Target, a DUF1311 domain-containing protein from Alphaproteobacteria: MLLPRVLAAGAPVWNCADPQVQQEIHRADKALNAQWKLASEEMKRRDERDGKPMDGRSGHMATPLAAQRAWLKLRDAHCQLDGYLFRAGSMEPLIVATCRTSLTEARTKQLQDLIEQQ

Starting binder, a nanobody (VHH): QVQLQESGGGSVQAGGSLTLSCAASGYTSSRSISGWFRQAPGKENEGVAAIYNGGGAETYADSVKGRFTISRDNAKDTVYLRMNSLKPEDTAIYYCASRQFSSGKGSAKTYWGQGTQVTVSS

Predicted complex (target, then binder):
């Protein structure tokens, strides 16, 4: 299993071929992956510092990875739904693509906030 | 809350030109998509053109590509649709739309104008 890195999807974003839109998606995915690495490293440090939890849980890493994988699935599904609501024209591919960028940037901030406070 | 006001509609002969404007009030500069939809009598709503405010990406319906141009003036919070080589089948009520994404929340809301009539006669 690839320890603690969650790669942003390599699959093309929903049919919006515009290079500027694709560049923004790629930039957001890259920032998310970098922030995920920081969050994963911090959770590993907390596991090493704190040892095994007294309640028998897997420690700090198992839940954040599961959450990140679930979040990726939700992002893609939600953005397909968002674009579908405008399906009768030119707006759909742009909505799907910008939705993915927006949600990815929001998640990066969530991961940043997660590790800033103990 | 965002309010949108369309203007520039009217009647024109086939082959003529019109420019529609959509002035927005009540919102600040943010990542958003602005667009134009149209509805002819008895027909479904059709997306005509859209522009992404963050990077300026533009998309168009195939039926208007090469004839219509969408643009945005961020200083005035106004989106334009320049319509050239108009055809009778372009006759419709044209609606401006703006989709605003909430910073840090990942949610979005779409606002609509009241519409402006465009009539193209043969």
């Amino acid at each position: 299993m690839l320890l603690p890195r969650v790669l942003a999807a390599g699959a093309p974003v929903w049919n919006c071929a515009d290079p500027q839109v694709q560049q923004e998606i790629h930039r957001a995915d890259k920032a998310l992956n970098a922030q995920w690495k920081l969050a994963s490293e911090e959770m590993k440090r907390r596991d090493e510092r704190d040892g095994k939890p007294m309640d028998g849980r897997s420690g700090h890493m198992a839940t954040p990875l599961a959450a990140q994988r679930a979040w990726l699935k939700l992002r893609d599904a939600h953005c397909q739904l968002d674009g579908y609501l405008f399906r009768a024209g030119s707006m759909e591919p742009l909505i799907v693509a910008t939705c993915r960028t927006s949600l990815t940037e929001a998640r990066t901030k969530q991961l940043q906030d997660l590790i800033e406070q103990q | 809350q965002v309010q949108l006001q369309e203007s520039g509609g009217g009647s024109v002969q086939a082959g003529g030109s019109l420019t529609l404007s959509c002035a927005a009030s009540g919102y600040t500069s943010s990542r958003s998509i602005s667009g134009w939809f149209r509805q002819a009598p008895g027909k479904e709503n059709e997306g005509v053109a859209a522009i992404y405010n963050g990077g300026g990406a533009e998309t168009y319906a195939d039926s208007v590509k090469g004839r219509f141009t969408i643009s945005r003036d961020n200083a005035k919070d106004t989106v334009y649709l320049r319509m050239n080589s108009l055809k009778p089948e372009d006759t419709a009520i044209y609606y401006c739309a703006s989709r605003q994404f909430s910073s840090g929340k990942g949610s979005a809301k779409t606002y609509w104008g009241q519409g402006t009539q465009v009539t193209v006669s043969s």

The site is mostly helical, with a hydrophobic patch (target Phe86, Met91, Leu94 and Ile95, beside Thr98) and three acidic residues (target Glu24, Asp82 and Glu105). Numbering is sequential along each chain and follows no antibody scheme.

All structures and outcomes here are computed predictions, with no binding measured. Each candidate makes substitutions in the reference, the best binder so far, and they carry forward only if it ranks higher.

## Candidate 1: positions 106 and 110

Two CDR3 substitutions come together: glycine 106 to valine and threonine 110 to glutamate. Gly106 grazes target Ser102, Leu103 and Ala106, while Thr110 rests on target Phe86. The candidate is predicted to bind worse. It cannot be placed reliably on the target, so crowding by valine and charge beside the aromatic ring remain guesses.

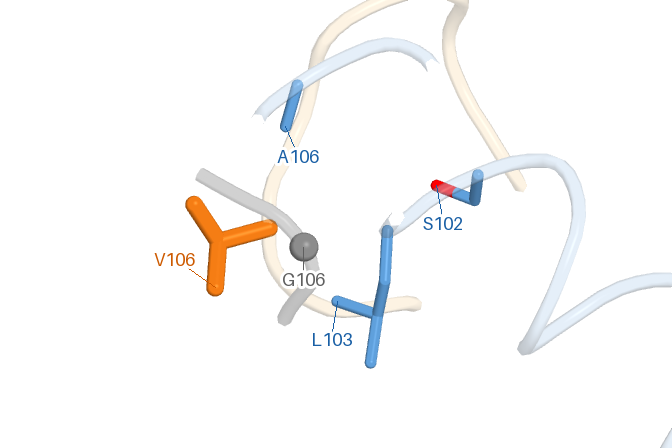
Glycine 106 to valine near target Ser102, Leu103 and Ala106, with the old residue gray, the new one orange and the target blue. These views use one predicted model apiece and draw its polar contacts as dashes; the text follows the consensus of the predictions, so the two can differ.

## Candidate 2: positions 52, 99, 101 and 106

This candidate changes tyrosine 52 to glycine in CDR2, plus arginine 99 to leucine, phenylalanine 101 to tryptophan and glycine 106 to glutamate in CDR3. Tyr52 hydrogen-bonds to target Glu24, Arg99 forms a salt bridge with target Asp82, and Phe101 touches target Thr98. Predicted affinity is lower, and no dependable binding orientation emerges. Losing the salt bridge may contribute, but no substitution is isolated.

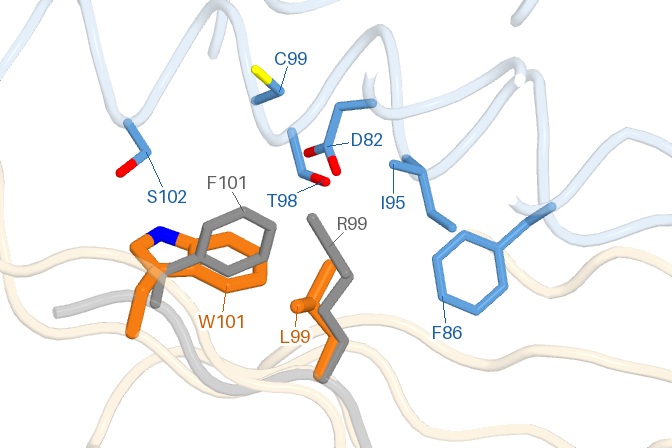
Arginine 99 to leucine and phenylalanine 101 to tryptophan, overlaid on the reference pose near target Asp82, Phe86 and Thr98.

## Candidate 3: position 33

The substitution is isoleucine 33 to aspartate, at a CDR1 position nestled against target Met91, Leu94, Ile95 and Thr98. It is predicted to weaken binding and leaves the binder's placement uncertain. Burying a carboxylate in this hydrophobic patch is probably costly.

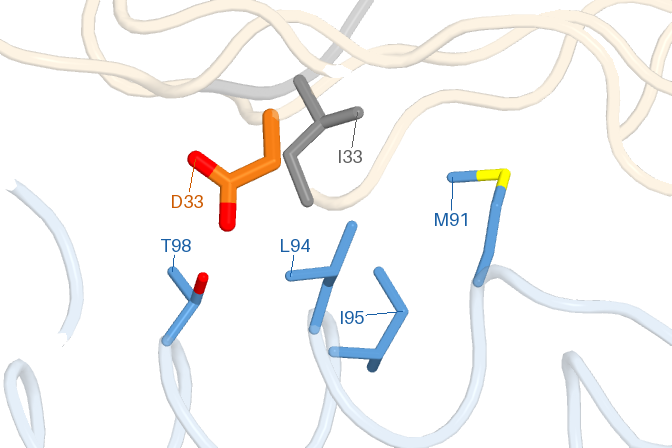
Isoleucine 33 to aspartate among target Met91, Leu94, Ile95 and Thr98.

## Candidate 4: positions 54 and 101

Glycine 54 to alanine in CDR2 accompanies phenylalanine 101 to tyrosine. Gly54 only brushes target Glu24, and Phe101 lies against target Thr98. The candidate ranks higher and becomes the reference. The backbone of Ala54 hydrogen-bonds to target Gln20, while Tyr101 keeps the old ring's contact. The added bond may help, though either substitution could be responsible.

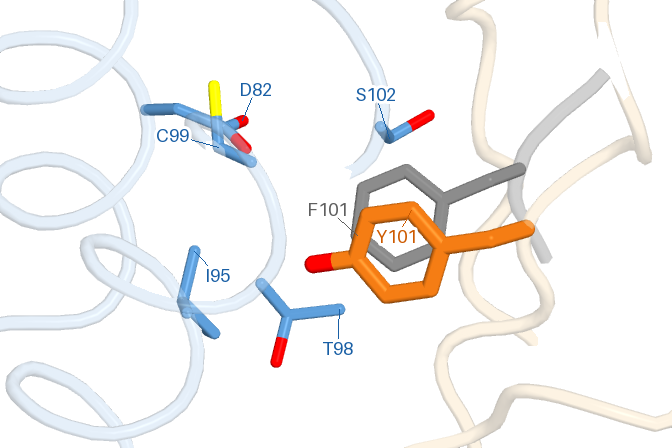
Phenylalanine 101 to tyrosine near target Asp82, Ile95 and Thr98.

## Candidate 5: position 102

Serine 102 to asparagine alters a CDR3 residue that skims the target's own Ser102. Predicted affinity is about the same. Asparagine stays just as peripheral, which may explain the result, although binder Ser103 gains a hydrogen bond to target Glu105.

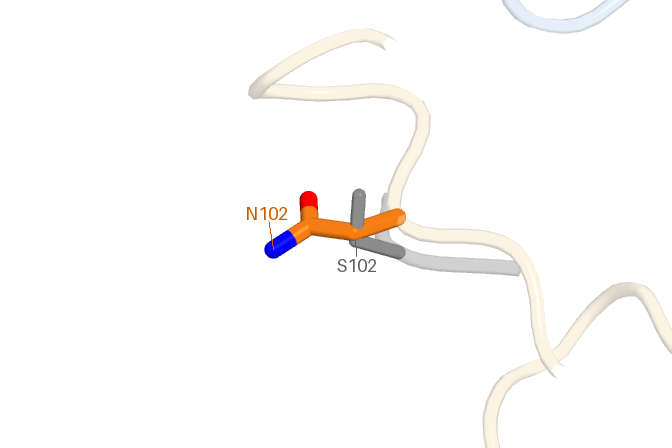
Serine 102 to asparagine, with no target residue close enough to draw.

## Candidate 6: positions 99 and 101

Arginine 99 to glutamine is paired with tyrosine 101 to tryptophan. Arg99 bridges to target Asp82 and lies along target Phe86 and Ile95, while Tyr101 meets target Thr98. The candidate is predicted to bind far worse, with no trustworthy placement. As in candidate 2, the lost charge, the bulkier ring or both could be the cause.

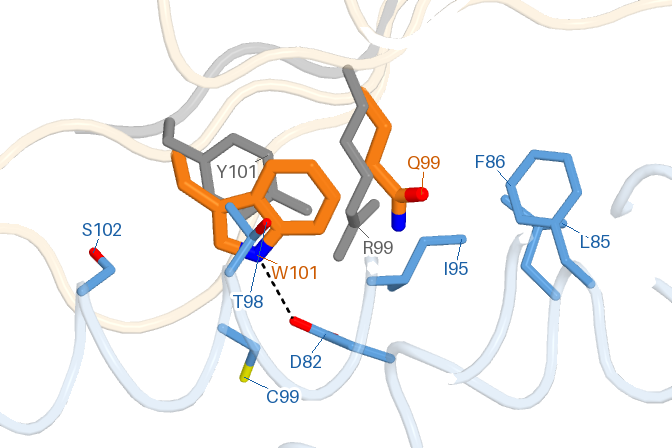
Arginine 99 to glutamine and tyrosine 101 to tryptophan near target Asp82, Phe86, Ile95 and Thr98.

## Candidate 7: position 55

In CDR2, glycine 55 to valine replaces a residue that scarcely reaches target Gln20. The modelled interface improves, making this the reference. Val55 now sits against that glutamine, and binder Tyr52 gains contact with target Thr98. The extra packing plausibly outweighs the loss of binder Ala54's backbone hydrogen bond.

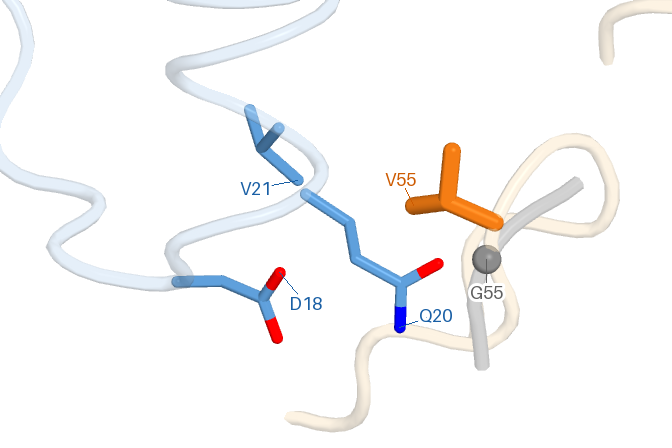
Glycine 55 to valine beside target Asp18, Gln20 and Val21.

## Candidate 8: position 104

Glycine 104 to aspartate changes a CDR3 residue in faint contact with target Ala106. The candidate ranks lower. Aspartate makes the same faint contact, while binder Ser103 gains a hydrogen bond to target Glu105 and binder Ala49 loses its backbone bond to target Ser90. These shifts give no clear explanation.

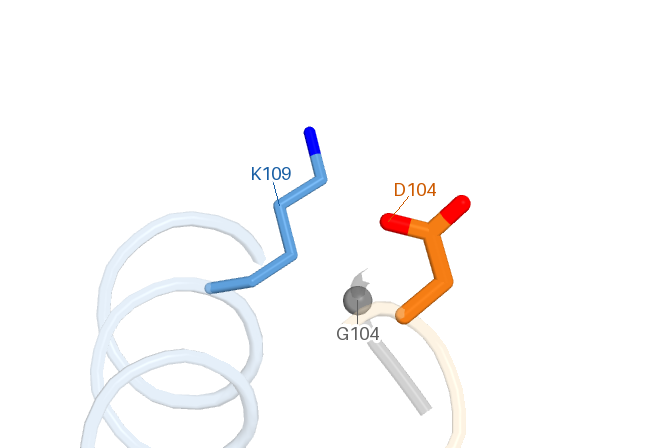
Glycine 104 to aspartate near target Lys109.

## Candidate 9: positions 31, 54, 106 and 107

The substitutions span the CDRs: arginine 31 to histidine, alanine 54 to lysine, glycine 106 to glutamine and serine 107 to tyrosine. Arg31 forms salt bridges with target Glu24 and Glu105 and touches target Thr98; the others make only glancing contact. Predicted affinity falls.

His31 hydrogen-bonds to target Glu105, and Lys54 takes over the salt bridges but sits near the like charge of target Arg27. Gln106 and Tyr107 reach target His78, while the binder framework loses its backbone bonds to target Ala88 and Ser90. Repulsion or a shifted fit may outweigh the gains.

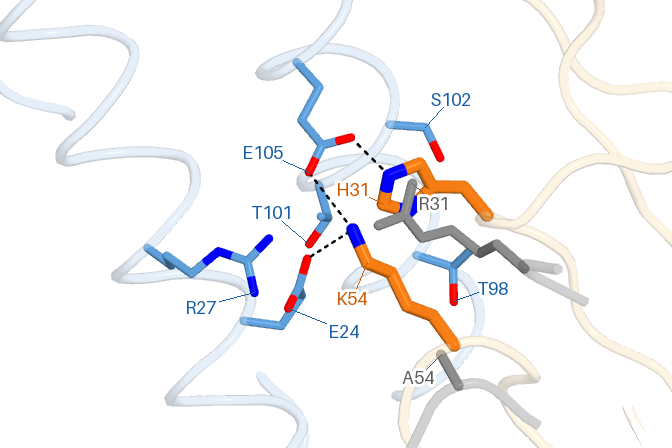
Arginine 31 to histidine and alanine 54 to lysine near target Glu24, Arg27 and Glu105.

## Candidate 10: positions 52 and 102

Tyrosine 52 to threonine joins the peripheral serine 102 to asparagine. Tyr52 covers target Val21, Glu24, Leu94 and Thr98, hydrogen-bonding to the glutamate. The ranking is essentially unchanged. Thr52 reaches only target Leu94, and framework backbone bonds are lost, but binder Val55 meets target Glu24 and binder Tyr101 hydrogen-bonds to target Asp82. Gains and losses may cancel.

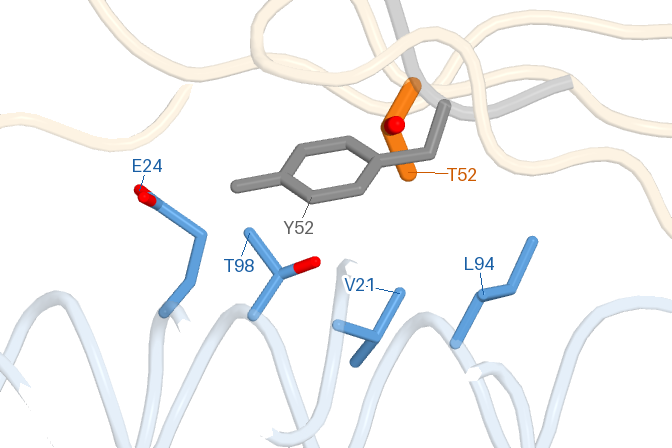
Tyrosine 52 to threonine beside target Val21, Glu24, Leu94 and Thr98.

## Candidate 11: position 31

Arginine 31 to lysine alters the CDR1 residue that bridges target Glu24 and Glu105 and leans on target Thr98. The candidate is predicted to bind worse. Lysine keeps the salt bridges but loses the threonine contact, suggesting that arginine's broad guanidinium group supplies useful shape as well as charge.

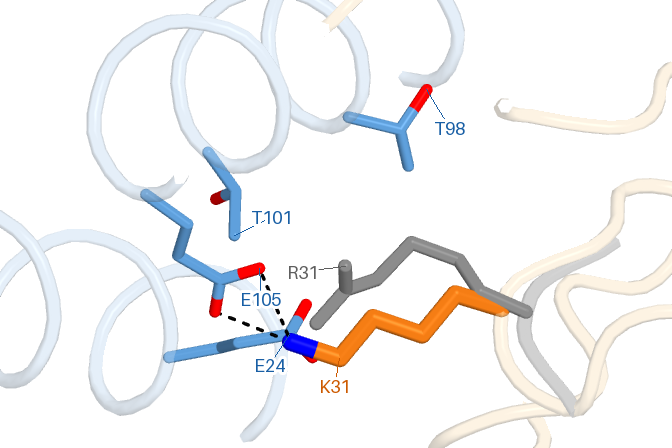
Arginine 31 to lysine among target Glu24, Thr98, Thr101 and Glu105.

## Candidate 12: positions 34 and 105

Serine 34 to threonine in CDR1 comes with lysine 105 to threonine in CDR3. Ser34 has no consistent target contact, and Lys105 grazes target Ala106. Predicted binding holds about level. Thr34 stays off the interface and Thr105 only skims target Leu103 and Ala106, so both probably contribute little.

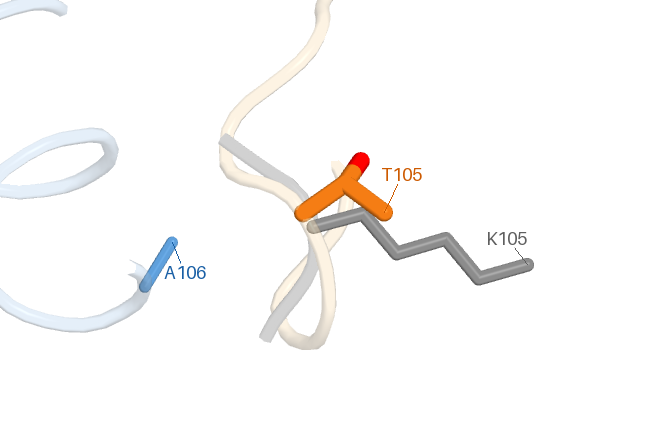
Lysine 105 to threonine beside target Ala106.

## Candidate 13: position 51

Isoleucine 51 to tyrosine replaces a CDR2 residue that just reaches target Leu94. The candidate ranks alongside the reference. Tyrosine finds no stable target contact, so its ring likely adds nothing to the interface.

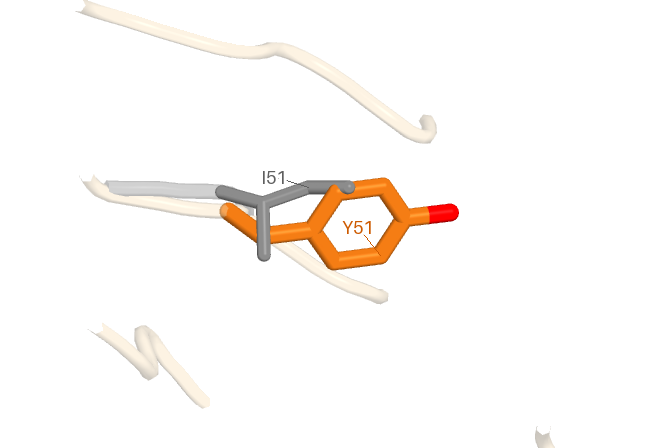
Isoleucine 51 to tyrosine, with no target residue near enough to show.

## Candidate 14: positions 101 and 110

Tyrosine 101 to threonine and threonine 110 to arginine change residues resting on target Thr98 and Phe86, respectively. Predicted affinity is far lower, and the complex cannot be modelled reliably. Removing the ring may leave a gap, or the long, charged arginine may fit poorly.

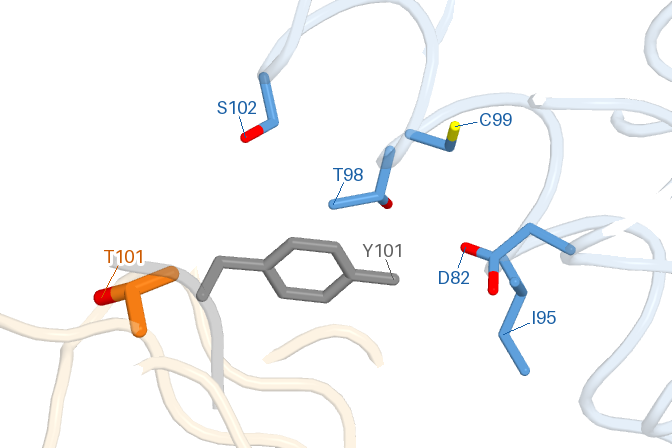
Tyrosine 101 to threonine, overlaid on the reference pose near target Asp82, Ile95 and Thr98.

## Candidate 15: positions 33, 52, 54 and 101

This candidate combines isoleucine 33 to valine, tyrosine 52 to threonine, alanine 54 to serine and tyrosine 101 to phenylalanine. Ile33 occupies the hydrophobic patch, Tyr52 bonds to target Glu24, Ala54 brushes that glutamate, and Tyr101 touches target Thr98. The combination is predicted to strengthen binding and becomes the reference.

Val33 preserves the patch contacts, Thr52 touches target Leu94, and Ser54 takes over the hydrogen bond to target Glu24. Phe101 fits against target Ile95, Thr98, Cys99 and Ser102. Smaller side chains may let the surfaces settle together, but none can take individual credit.

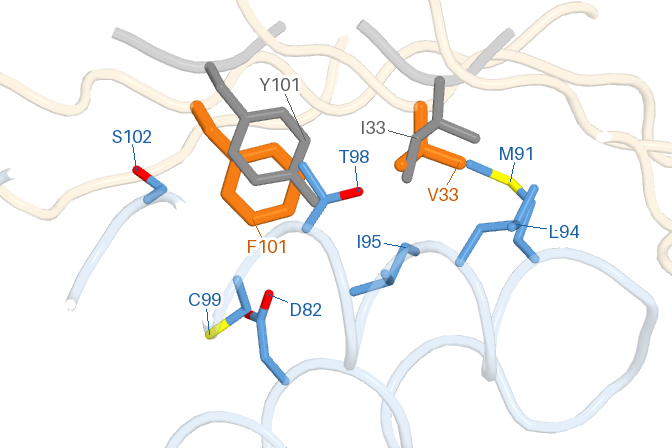
Isoleucine 33 to valine and tyrosine 101 to phenylalanine near target Met91, Leu94, Ile95 and Thr98.

## Candidate 16: position 104

Glycine 104 to aspartate returns, now in a reference where Gly104 has no persistent target contact. Predicted affinity is essentially unchanged. Aspartate also stays clear of the target, so its earlier penalty seems to depend on the surrounding design.

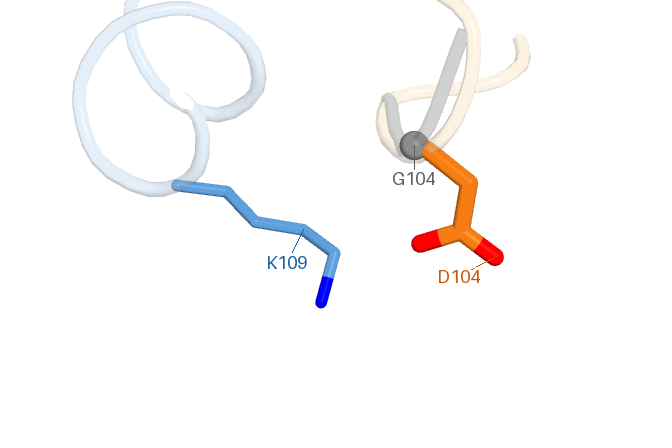
Glycine 104 to aspartate, shown with target Lys109.

## Candidate 17: position 54

Serine 54 to histidine replaces a hydrogen-bond partner of target Glu24. The modelled interface deteriorates. His54 lies against target Thr98 instead, and binder Ser103 loses its hydrogen bonds to target Ser102 and Glu105. The larger ring probably disturbs this polar network.

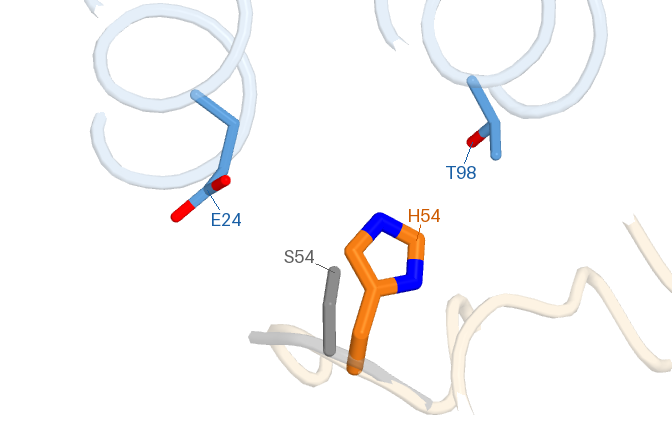
Serine 54 to histidine near target Glu24 and Thr98.

## The resulting design

Candidate 15 is the best overall, ranking far higher than the start, with a moderately confident predicted interface. Its net substitutions are isoleucine 33 to valine, tyrosine 52 to threonine, glycine 54 to serine and glycine 55 to valine.

Final binder: QVQLQESGGGSVQAGGSLTLSCAASGYTSSRSVSGWFRQAPGKENEGVAAITNSVGAETYADSVKGRFTISRDNAKDTVYLRMNSLKPEDTAIYYCASRQFSSGKGSAKTYWGQGTQVTVSS

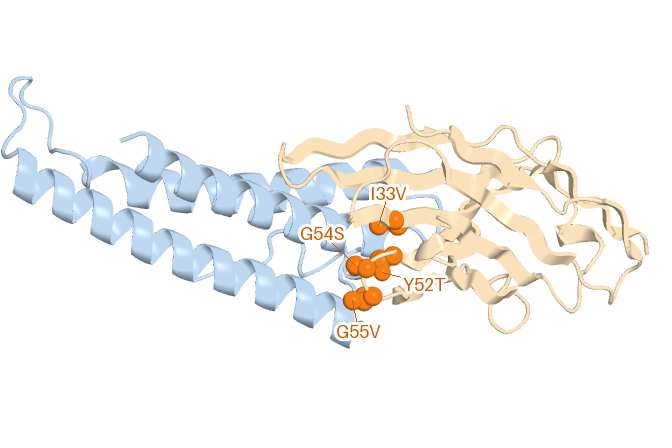
The final complex, with the target pale blue, the binder pale orange and side chains that differ from the start as orange spheres.

The predictions favor covering the target's hydrophobic patch with a branched nonpolar residue at binder position 33 and phenylalanine or tyrosine at 101, supported by binder Phe37, Ala50 and Thr110. They favor arginines at binder positions 31, facing target Glu24 and Glu105, and 99, facing target Asp82. In CDR2, they favor a small residue such as serine at 54 and valine at 55, beside target Glu24 and Gln20. Hydrogen bonds from binder Gly47, Ala49, Thr59 and Ser103 complete the modelled interface.

Single substitutions in the binder argue against aspartate at 33, lysine at 31 and histidine at 54, and show no predicted benefit from aspartate at 104. Replacing Arg99, putting tryptophan or threonine at 101, enlarging 106 or adding charge at 110 also looks unfavorable, though that evidence comes only from combined substitutions.